Reading a bacterial antitoxin's surface through an antibody's eyes

A tyrosine near the middle of the antibody's longest loop reaches into a greasy hollow on the target, where phenylalanines and leucines gather around a single asparagine. The target is an antitoxin from bacteria, a class of protein that neutralizes a partner toxin. The binder is an antibody Fv, made of a heavy variable domain (VH) and a light one (VL). Both the structures and the binding changes here come from a structure prediction model's judgment of the interface; nothing is measured in the lab.

Target sequence: MALSDKEFNDIIEKFSKLCRKSFSETLRDLCSEAGIEFKLILSGPEKKEILKVLLKKDEFSDLLEDDTKKKIMEWLESKRGGRKKRESD

Starting design: VH: EVQLVESGGGLVQPGGSLRLSCAASGFDVDDFSIHWVRQAPGKGLEWVASISDGGGSTSYADSVKGRFTISADTSKNTAYLQMNSLRAEDTAVYYCARGNTVYTDDGSYGYLMEYWGQGTLVTVSS VL: DIQMTQSPSSLSASVGDRVTITCRASQSISDFLAWYQQKPGKAPKLLIYSADKLQSGVPSRFSGSRSGTDFTLTISSLQPEDFATYYCQQHTSNPPYTFGQGTKVEIK

Predicted complex (target, then binder):
Amino acid sequence: MALSDKEFNDIIEKFSKLCRKSFSETLRDLCSEAGIEFKLILSGPEKKEILKVLLKKDEFSDLLEDDTKKKIMEWLESKRGGRKKRESD
Amino acid sequence: EVQLVESGGGLVQPGGSLRLSCAASGFDVDDFSIHWVRQAPGKGLEWVASISDGGGSTSYADSVKGRFTISADTSKNTAYLQMNSLRAEDTAVYYCARGNTVYTDDGSYGYLMEYWGQGTLVTVSS
Amino acid sequence: DIQMTQSPSSLSASVGDRVTITCRASQSISDFLAWYQQKPGKAPKLLIYSADKLQSGVPSRFSGSRSGTDFTLTISSLQPEDFATYYCQQHTSNPPYTFGQGTKVEIK
Repeated sequence: MALSDKEFNDIIEKFSKLCRKSFSETLRDLCSEAGIEFKLILSGPEKKEILKVLLKKDEFSDLLEDDTKKKIMEWLESKRGGRKKRESD
Repeated sequence: EVQLVESGGGLVQPGGSLRLSCAASGFDVDDFSIHWVRQAPGKGLEWVASISDGGGSTSYADSVKGRFTISADTSKNTAYLQMNSLRAEDTAVYYCARGNTVYTDDGSYGYLMEYWGQGTLVTVSS
Repeated sequence: DIQMTQSPSSLSASVGDRVTITCRASQSISDFLAWYQQKPGKAPKLLIYSADKLQSGVPSRFSGSRSGTDFTLTISSLQPEDFATYYCQQHTSNPPYTFGQGTKVEIK
């Protein structure tokens, strides 16, 4: 199950508060760390790469609720939302 | 090519029900938000309902809250608007639109309706 | 709820004229304002998002600007195909995602 944009945005907001940085400053820094050019519109794969970087930060990942962390991990392991399955896969 | 095609409009009596469909192609409906916007004859645009990507969150205009339900079926790549207890003022062309999140340098974000379908007409009349 | 007040309600202009349409938000919406063009019998088409960002494929004669809660759509040199009704919309993350009442542009 894919994270919604609201869920993604809430996670970034939570991290920005932990770091005492603005949302945009936080998102730009995470994009840079993930090797992604900051864009006004980010794709699902780009958001996954940002979350991979974020989860490697032990201070933050330890503060995430277990249900939230589980949902992120499930999304990172999927290929594309619920439509990725193919007969030959 | 991103495409949205609405269907299911028609003539219905007050108090009746109707289900509109928004068939998506060129993208997975689960990966984007979907919005319904209506336009009464000769009038402006009115937002009606939204469903988040992944389907976890819905929102409704006050004028339809409790009567309309937005949903999505990922297996059919289609969003729906279930309209119950229809009233004459619900008469409109109903558009669906694909939404996405837009981020800004100001440290904020918004939801943009990028691509729109052709619309389907709903007429509620005695 | 955020109200979007658009003006004028209609205007007439000649090909080549500079046309300006304004939209005022009842409260701060940051840069989150979109402009749409709608021709009779057609769906709205996105022109401008985030106040001043031009959507792909939209001619450069269209531009947007913001001053506080006042937003402007400008068509630098009106073309015959620009006959249409124009709507602003707040596109923050907070519903209702309200539209302005529309501005009908007629070419004379």

Numbering runs sequentially along each chain. In the starting design, VH Tyr103 is that tyrosine, and it lies against target Phe8, Asn9, Phe23, Leu27, Phe38 and Leu42. Around the hollow the target offers charge: Asp5 on one side, Arg28 on another, and Lys47 and Lys48 nearby. Each design below changes the current lead, and replaces it only if it comes out ahead.

1. What happens if the central tyrosine becomes a flexible, greasy side chain? The edits are VH Y103M and VH Y109H, both in CDR-H3. Tyr103 fills the hollow and hydrogen-bonds to target Asn9; Tyr109 rests against Asn9 and Phe23.
Prediction: the design is expected to reduce affinity sharply, so the starting design remains the current lead. The model places neither new side chain reliably. A likely reason is the loss of two aromatic rings from a site rich in phenylalanine, though the edits cannot be separated.

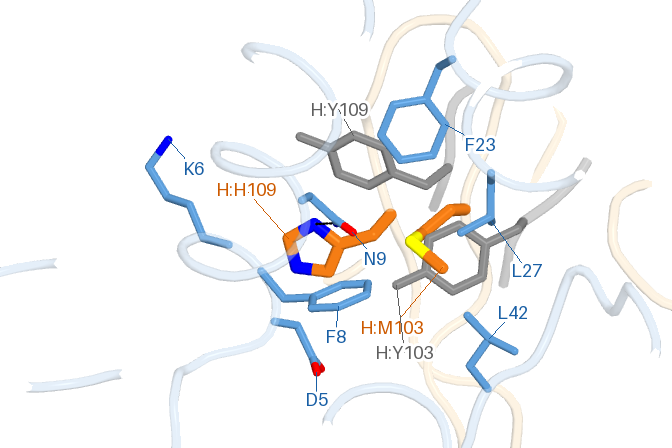
VH Y103M and Y109H, old side chains gray and new ones orange, near target residues in blue including Asn9, Phe23 and Leu27. Each close-up shows one of several predicted models, with close polar atoms joined by dashes; the discussion ignores those that don't recur across predictions.

2. Can leucine fill the hollow if its neighbor also grows? The edits are VH Y103L and VH V102I. Val102 sits beside Tyr103 and touches target Leu40 and Ile41.
Prediction: this is a much poorer predicted binder, and the lead stays. The new side chains have no dependable placement, so contacts explain little. Leucine is greasy but lacks tyrosine's ring and hydroxyl, which may matter here.

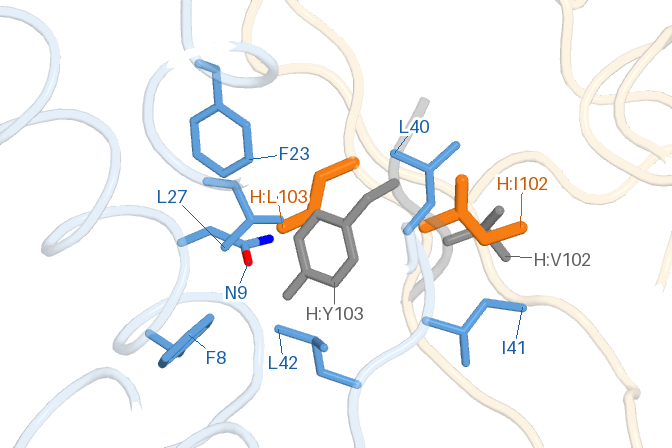
VH Y103L and V102I near target Phe23, Leu27, Leu40 and Ile41.

3. Does a negative charge suit the start of the loop? The edits are VH N100D and VH D106G. Asn100 lies against target Ile41, while Asp106 has no lasting contact with the target.
Prediction: the design comes out behind, and the lead is kept. Neither new residue is placed with confidence. One plausible inference is that a charged side chain is a poor neighbor for greasy Ile41.

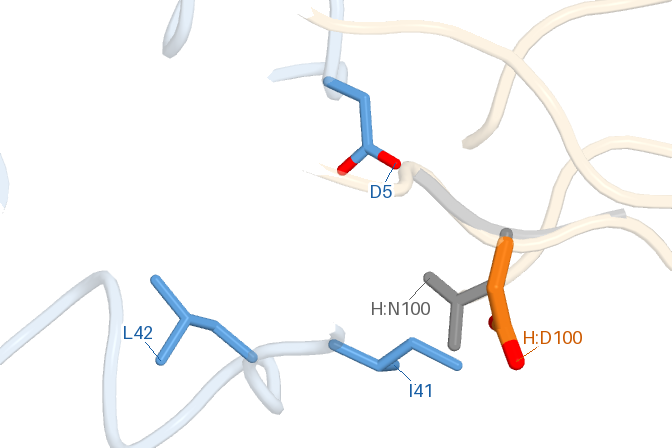
VH N100D, laid onto the earlier design's pose, near target Asp5, Ile41 and Leu42.

4. What if the second tyrosine shrinks while Val102 is enlarged? The edits are VH Y109T and VH V102L. Tyr109 still contacts target Asn9 and Phe23, and Val102 contacts Leu40 and Ile41.
Prediction: predicted binding is greatly reduced, leaving the lead unchanged. The model offers no firm position for either replacement, so the contacts don't show which edit does the harm, or how.

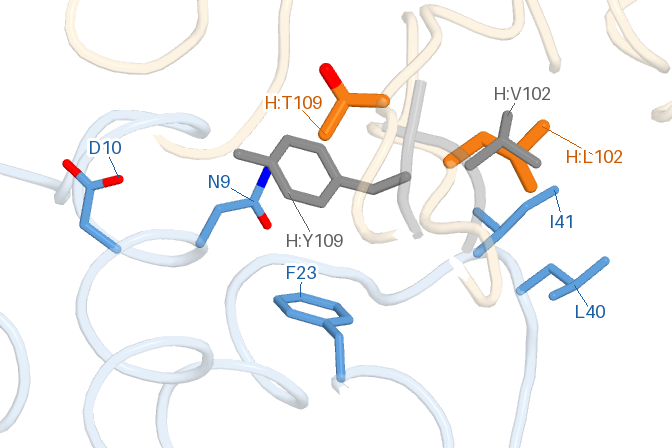
VH Y109T and V102L near target Asn9, Phe23, Leu40 and Ile41.

5. Would a small polar residue at 100 and an extra ring farther along help? The edits are VH N100T and VH S108Y. Asn100 touches target Ile41; Ser108 only grazes Phe23.
Prediction: the design is expected to reduce affinity, and the lead holds its place. Both new side chains are uncertainly placed, and the contacts give no clear reason.

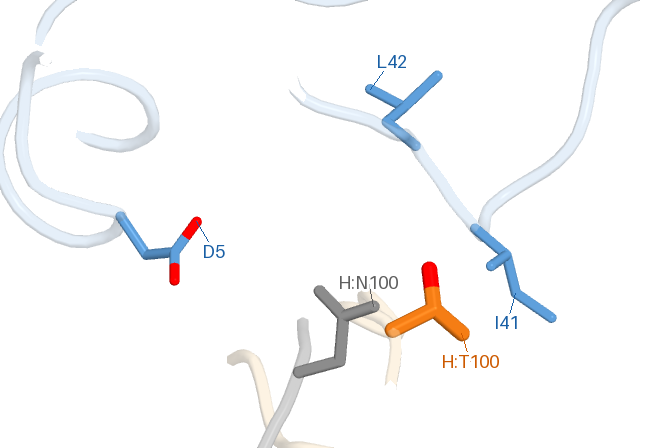
VH N100T near target Asp5, Ile41 and Leu42.

6. Can the rim of the site do with less grease? The edits are VH V102S and VL K53N. Val102 lies against target Leu40 and Ile41, and VL Lys53, in CDR-L2, lies against Leu40.
Prediction: predicted binding is greatly improved, and this design becomes the current lead. The antibody settles into a shifted pose. Ser102 and Asn53 make only slight contact, yet VH Asn100 now reaches Leu42, and the VL Tyr49 side chain hydrogen-bonds to the backbone of Lys39. Tyr103 gives up Phe8. Smaller side chains may permit the shift, but credit can't be divided between them.

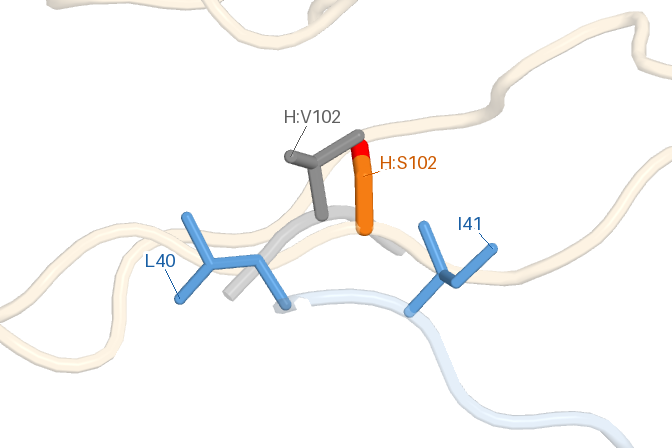
VH V102S near target Leu40 and Ile41.

7. Is the central ring enough without its hydroxyl? The edits are VH Y103F and VH D105L. In the current lead, Tyr103 lies against target Phe23, Leu27, Phe38 and Leu42 and pairs backbone to backbone with Leu40; Asp105 rests on Ser24.
Prediction: this is a far poorer predicted binder, so the lead stands. Neither new side chain is confidently positioned. Leucine also removes a negative charge close to Arg28, a possible cost that can't be told apart from the loss of the hydroxyl.

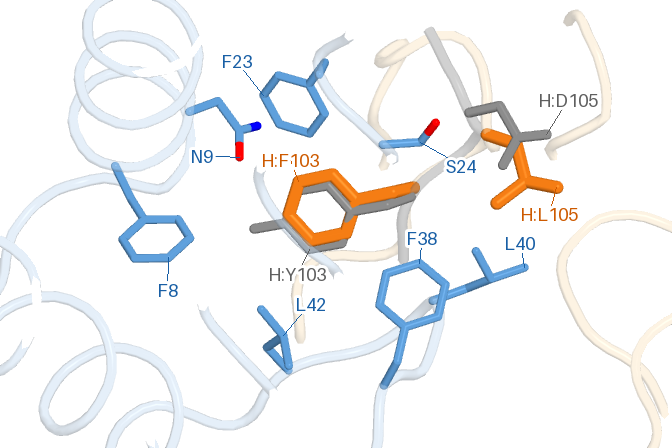
VH Y103F and D105L near target Phe23, Ser24, Phe38 and Leu42.

8. Does this surface welcome positive charge? The edits are VH F32K, in CDR-H1, and VL Y49R, in the framework. Phe32 touches target Ser43; Tyr49 touches Ile41 and its side chain hydrogen-bonds to the backbone of Lys39.
Prediction: the design falls far behind, and the lead remains. The new residues lack a reliable placement, but repulsion from the target's nearby lysines is a reasonable inference.

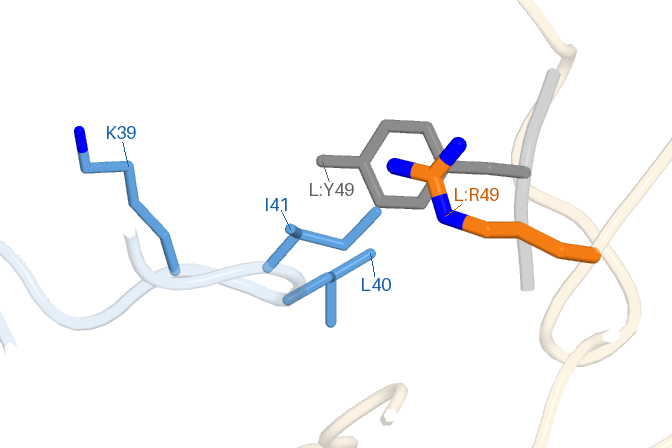
VL Y49R near target Lys39, Leu40 and Ile41.

9. Can polar partners of the target's charges be stripped away? The edits are VH D53G, in CDR-H2, and VH T101I. Asp53 forms a salt bridge with target Lys47 but sits near the like charge of Asp5; Thr101 hydrogen-bonds to Asp5 and Lys47.
Prediction: the design is expected to reduce affinity strongly, and the lead is retained. The replacements are not placed with confidence. Neither glycine nor isoleucine has a side chain able to make those polar contacts, which probably contributes.

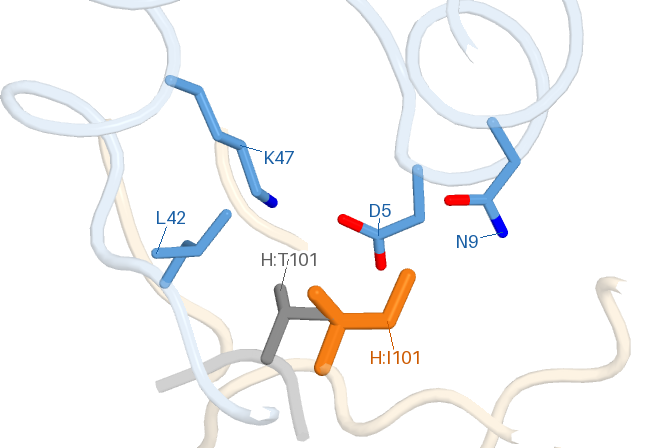
VH T101I near target Asp5, Asn9, Leu42 and Lys47.

10. What if one position turns greasy and another turns positive? The edits are VH N100L and VH Y111R. Asn100 lies against target Leu42 and Ser43, and Tyr111 hydrogen-bonds to Asp5.
Prediction: the design comes out ahead and becomes the current lead. Leu100 meets Ile41 and Ser43, and Arg111 forms a salt bridge with Asp5. Tyr103 gains contact with Asn9, while Asp105's contact with Ser24 and a Gly107 backbone hydrogen bond to Asn9 disappear. Opposite charges meeting at Asp5 may help, though the two edits arrive together.

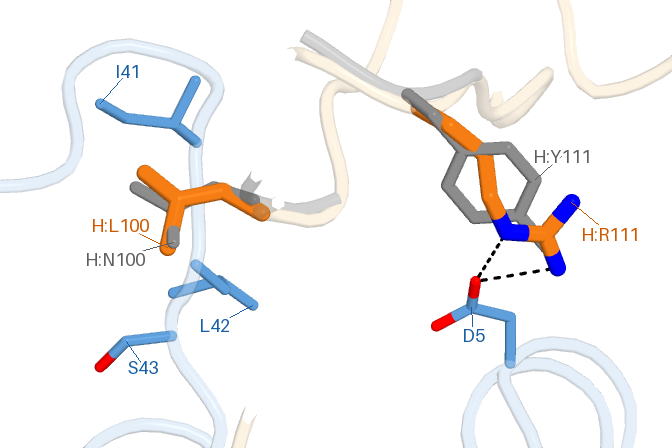
VH N100L and Y111R near target Asp5, Ile41, Leu42 and Ser43.

11. Can two aromatic side chains give way to small polar ones? The edits are VH F32D and VH Y109S. Phe32 rests against target Ser43 and Pro45, and Tyr109 against Asp5 and Asn9.
Prediction: predicted binding is improved, and this design takes over as the current lead. The Asp32 side chain hydrogen-bonds to the backbone of Gly44, and Ser109 hydrogen-bonds to Asn9. Asp31 loses its contacts with Gly44 and Pro45. The new hydrogen bonds may outweigh the lost packing, but neither edit is isolated.

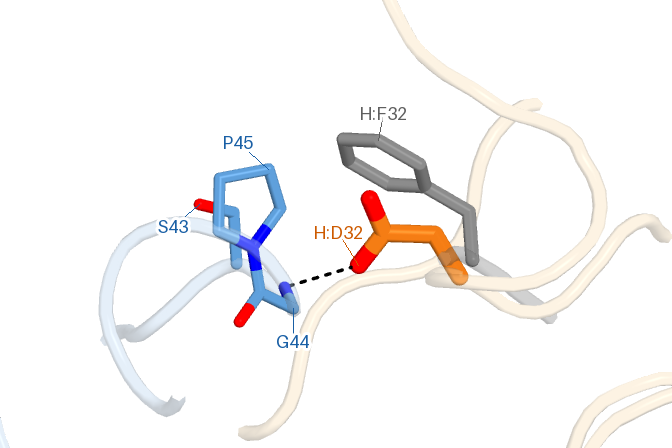
VH F32D near target Ser43, Gly44 and Pro45.

12. Does phenylalanine fare differently in the improved setting? The edits are VH Y103F and VH R98K. Tyr103 now hydrogen-bonds to target Asn9 as well as filling the hollow; Arg98 only brushes Ser43 and Pro45.
Prediction: this is a much poorer predicted binder, and the lead stays. Phe103 still fills the hollow, even regaining Phe8, but its hydrogen bond to Asn9 is gone. So is the salt bridge between Asp105 and Arg28. The missing hydroxyl is the likeliest cause.

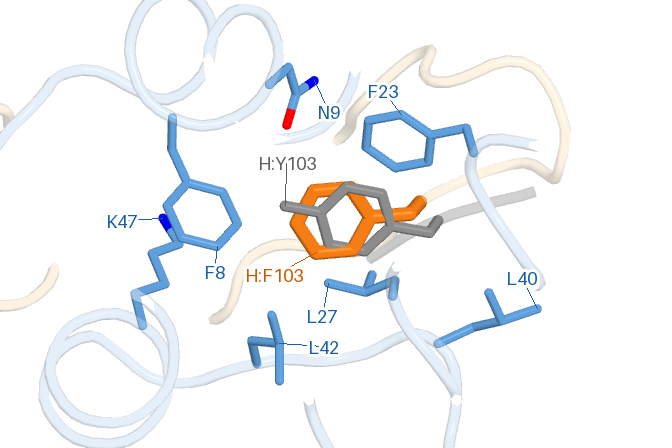
VH Y103F near target Phe8, Asn9, Phe23 and Leu27.

13. Is a longer acid as good as a shorter one? The edits are VH D31E and VH S109G. Asp31, in CDR-H1, forms a salt bridge with target Lys48 and a hydrogen bond to Trp75; Ser109 hydrogen-bonds to Asn9.
Prediction: affinity is expected to drop steeply, so the lead is not replaced. Glu31 keeps Lys48 and touches Pro45 but loses Trp75, while Gly109, with no side chain to bond, merely grazes Asn9. The lost hydrogen bonds probably matter.

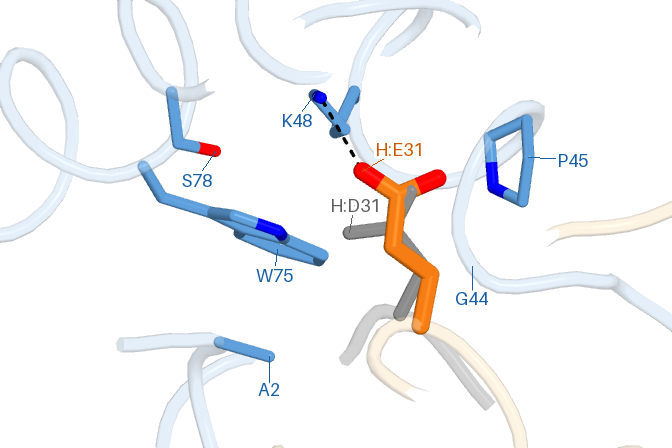
VH D31E near target Pro45, Lys48 and Trp75.

14. Can a ring replace the acid facing Arg28? The edits are VH D105Y and VH S109Q. Asp105 forms a salt bridge with target Arg28, and its backbone hydrogen-bonds to Ser24; Ser109 hydrogen-bonds to Asn9.
Prediction: the design comes out behind, and the lead continues. Tyr105 keeps only the backbone bond. Gln109 lies against Asp5 and Asn9 without a hydrogen bond, and Tyr103 loses contact with Asn9. Losing the charge pair is a likely part of the cost.

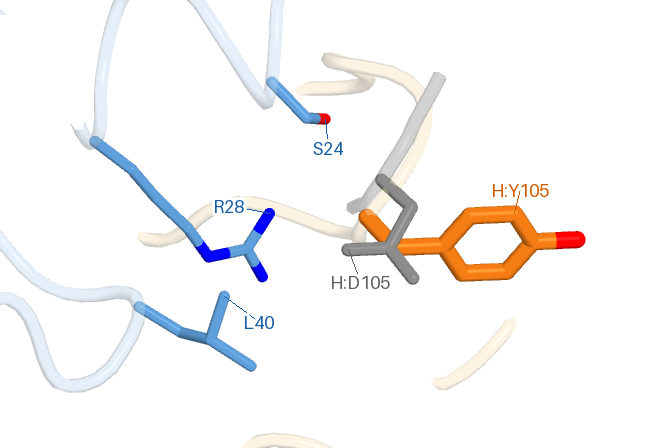
VH D105Y near target Ser24, Arg28 and Leu40.

15. How much does the edge of the interface care? The edits are VH D53T and VH T104H. Asp53 now only skims target Ala2, Leu3, Ser4 and Asp5, and Thr104 skims Ser24.
Prediction: predicted binding is essentially unchanged, and the lead is kept. The Thr53 side chain hydrogen-bonds to the backbone of Leu3, while His104 finds no lasting contact. Both old residues touched the target only lightly, so a small effect is unsurprising.

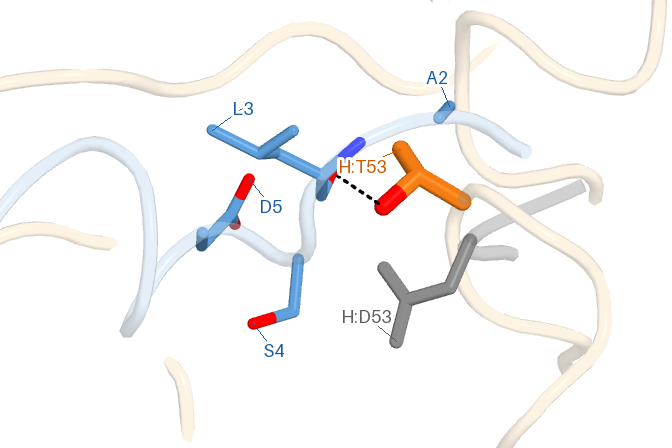
VH D53T near target Ala2, Leu3, Ser4 and Asp5.

16. Can a new salt bridge pay for an old one? The edits are VH D30E and VH D31S. Asp30 grazes target Met1 and Ala2; Asp31 bonds with Lys48 and Trp75.
Prediction: the design is a poorer predicted binder, and the lead remains. Glu30 gains a salt bridge with Lys79, but Ser31 merely rests against Gly44, having lost both earlier partners. The new charge pair apparently doesn't compensate.

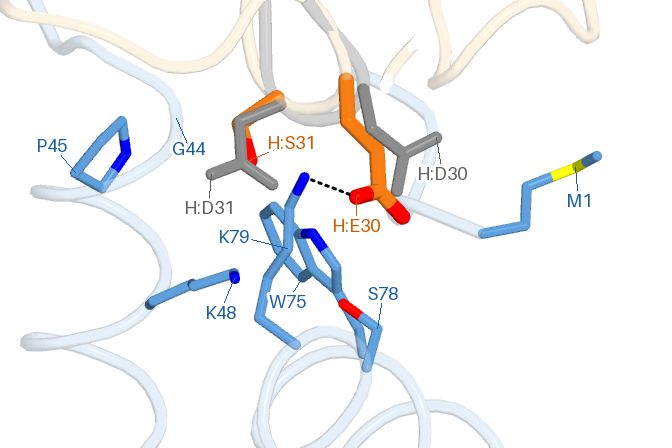
VH D31S and D30E near target Gly44, Lys48, Trp75 and Lys79.

The overall best is the design with VH F32D and Y109S, which also carries VH V102S, N100L and Y111R and VL K53N. It is predicted to bind far better than the starting design.

Final design: VH: EVQLVESGGGLVQPGGSLRLSCAASGFDVDDDSIHWVRQAPGKGLEWVASISDGGGSTSYADSVKGRFTISADTSKNTAYLQMNSLRAEDTAVYYCARGLTSYTDDGSSGRLMEYWGQGTLVTVSS VL: DIQMTQSPSSLSASVGDRVTITCRASQSISDFLAWYQQKPGKAPKLLIYSADNLQSGVPSRFSGSRSGTDFTLTISSLQPEDFATYYCQQHTSNPPYTFGQGTKVEIK

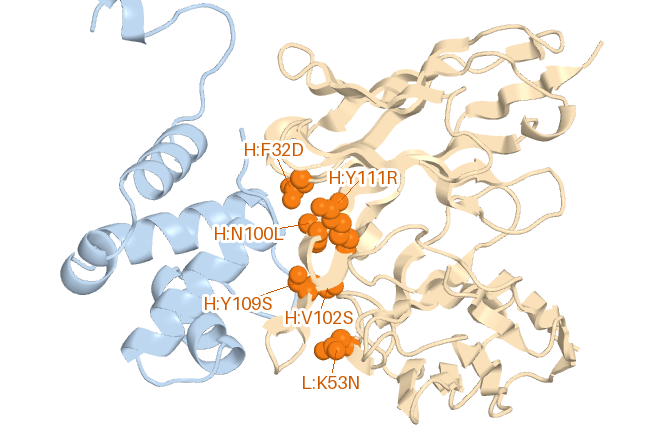
The whole final complex, target pale blue and binder pale orange, with side chains that differ from the start as orange spheres.

What does this target want from a binder? The predictions favor a tyrosine at VH 103, with a ring for the hollow and a hydroxyl for Asn9: methionine, leucine and phenylalanine all fall behind, though always beside another edit. Around it they favor matched charge: aspartate at VH 105 for Arg28, aspartate at VH 31 for Lys48 and Trp75, and arginine at VH 111 for Asp5.

Leucine at VH 100 suits the greasy stretch around Ile41 and Leu42 better than aspartate or threonine appears to. At VH 102, serine appears in the leads, while isoleucine and leucine appear only in losing pairs. Serine at VH 109 bonds with Asn9; histidine, threonine, glycine and glutamine there all sit in weaker designs. Aspartate at VH 32 looks preferable to phenylalanine, and lysine there is best avoided, as is arginine at VL 49, where tyrosine reaches the backbone of Lys39. Threonine at VH 101 seems worth keeping for Asp5 and Lys47, while VH 53 tolerates threonine. Because edits came in pairs, these remain leanings, not proofs.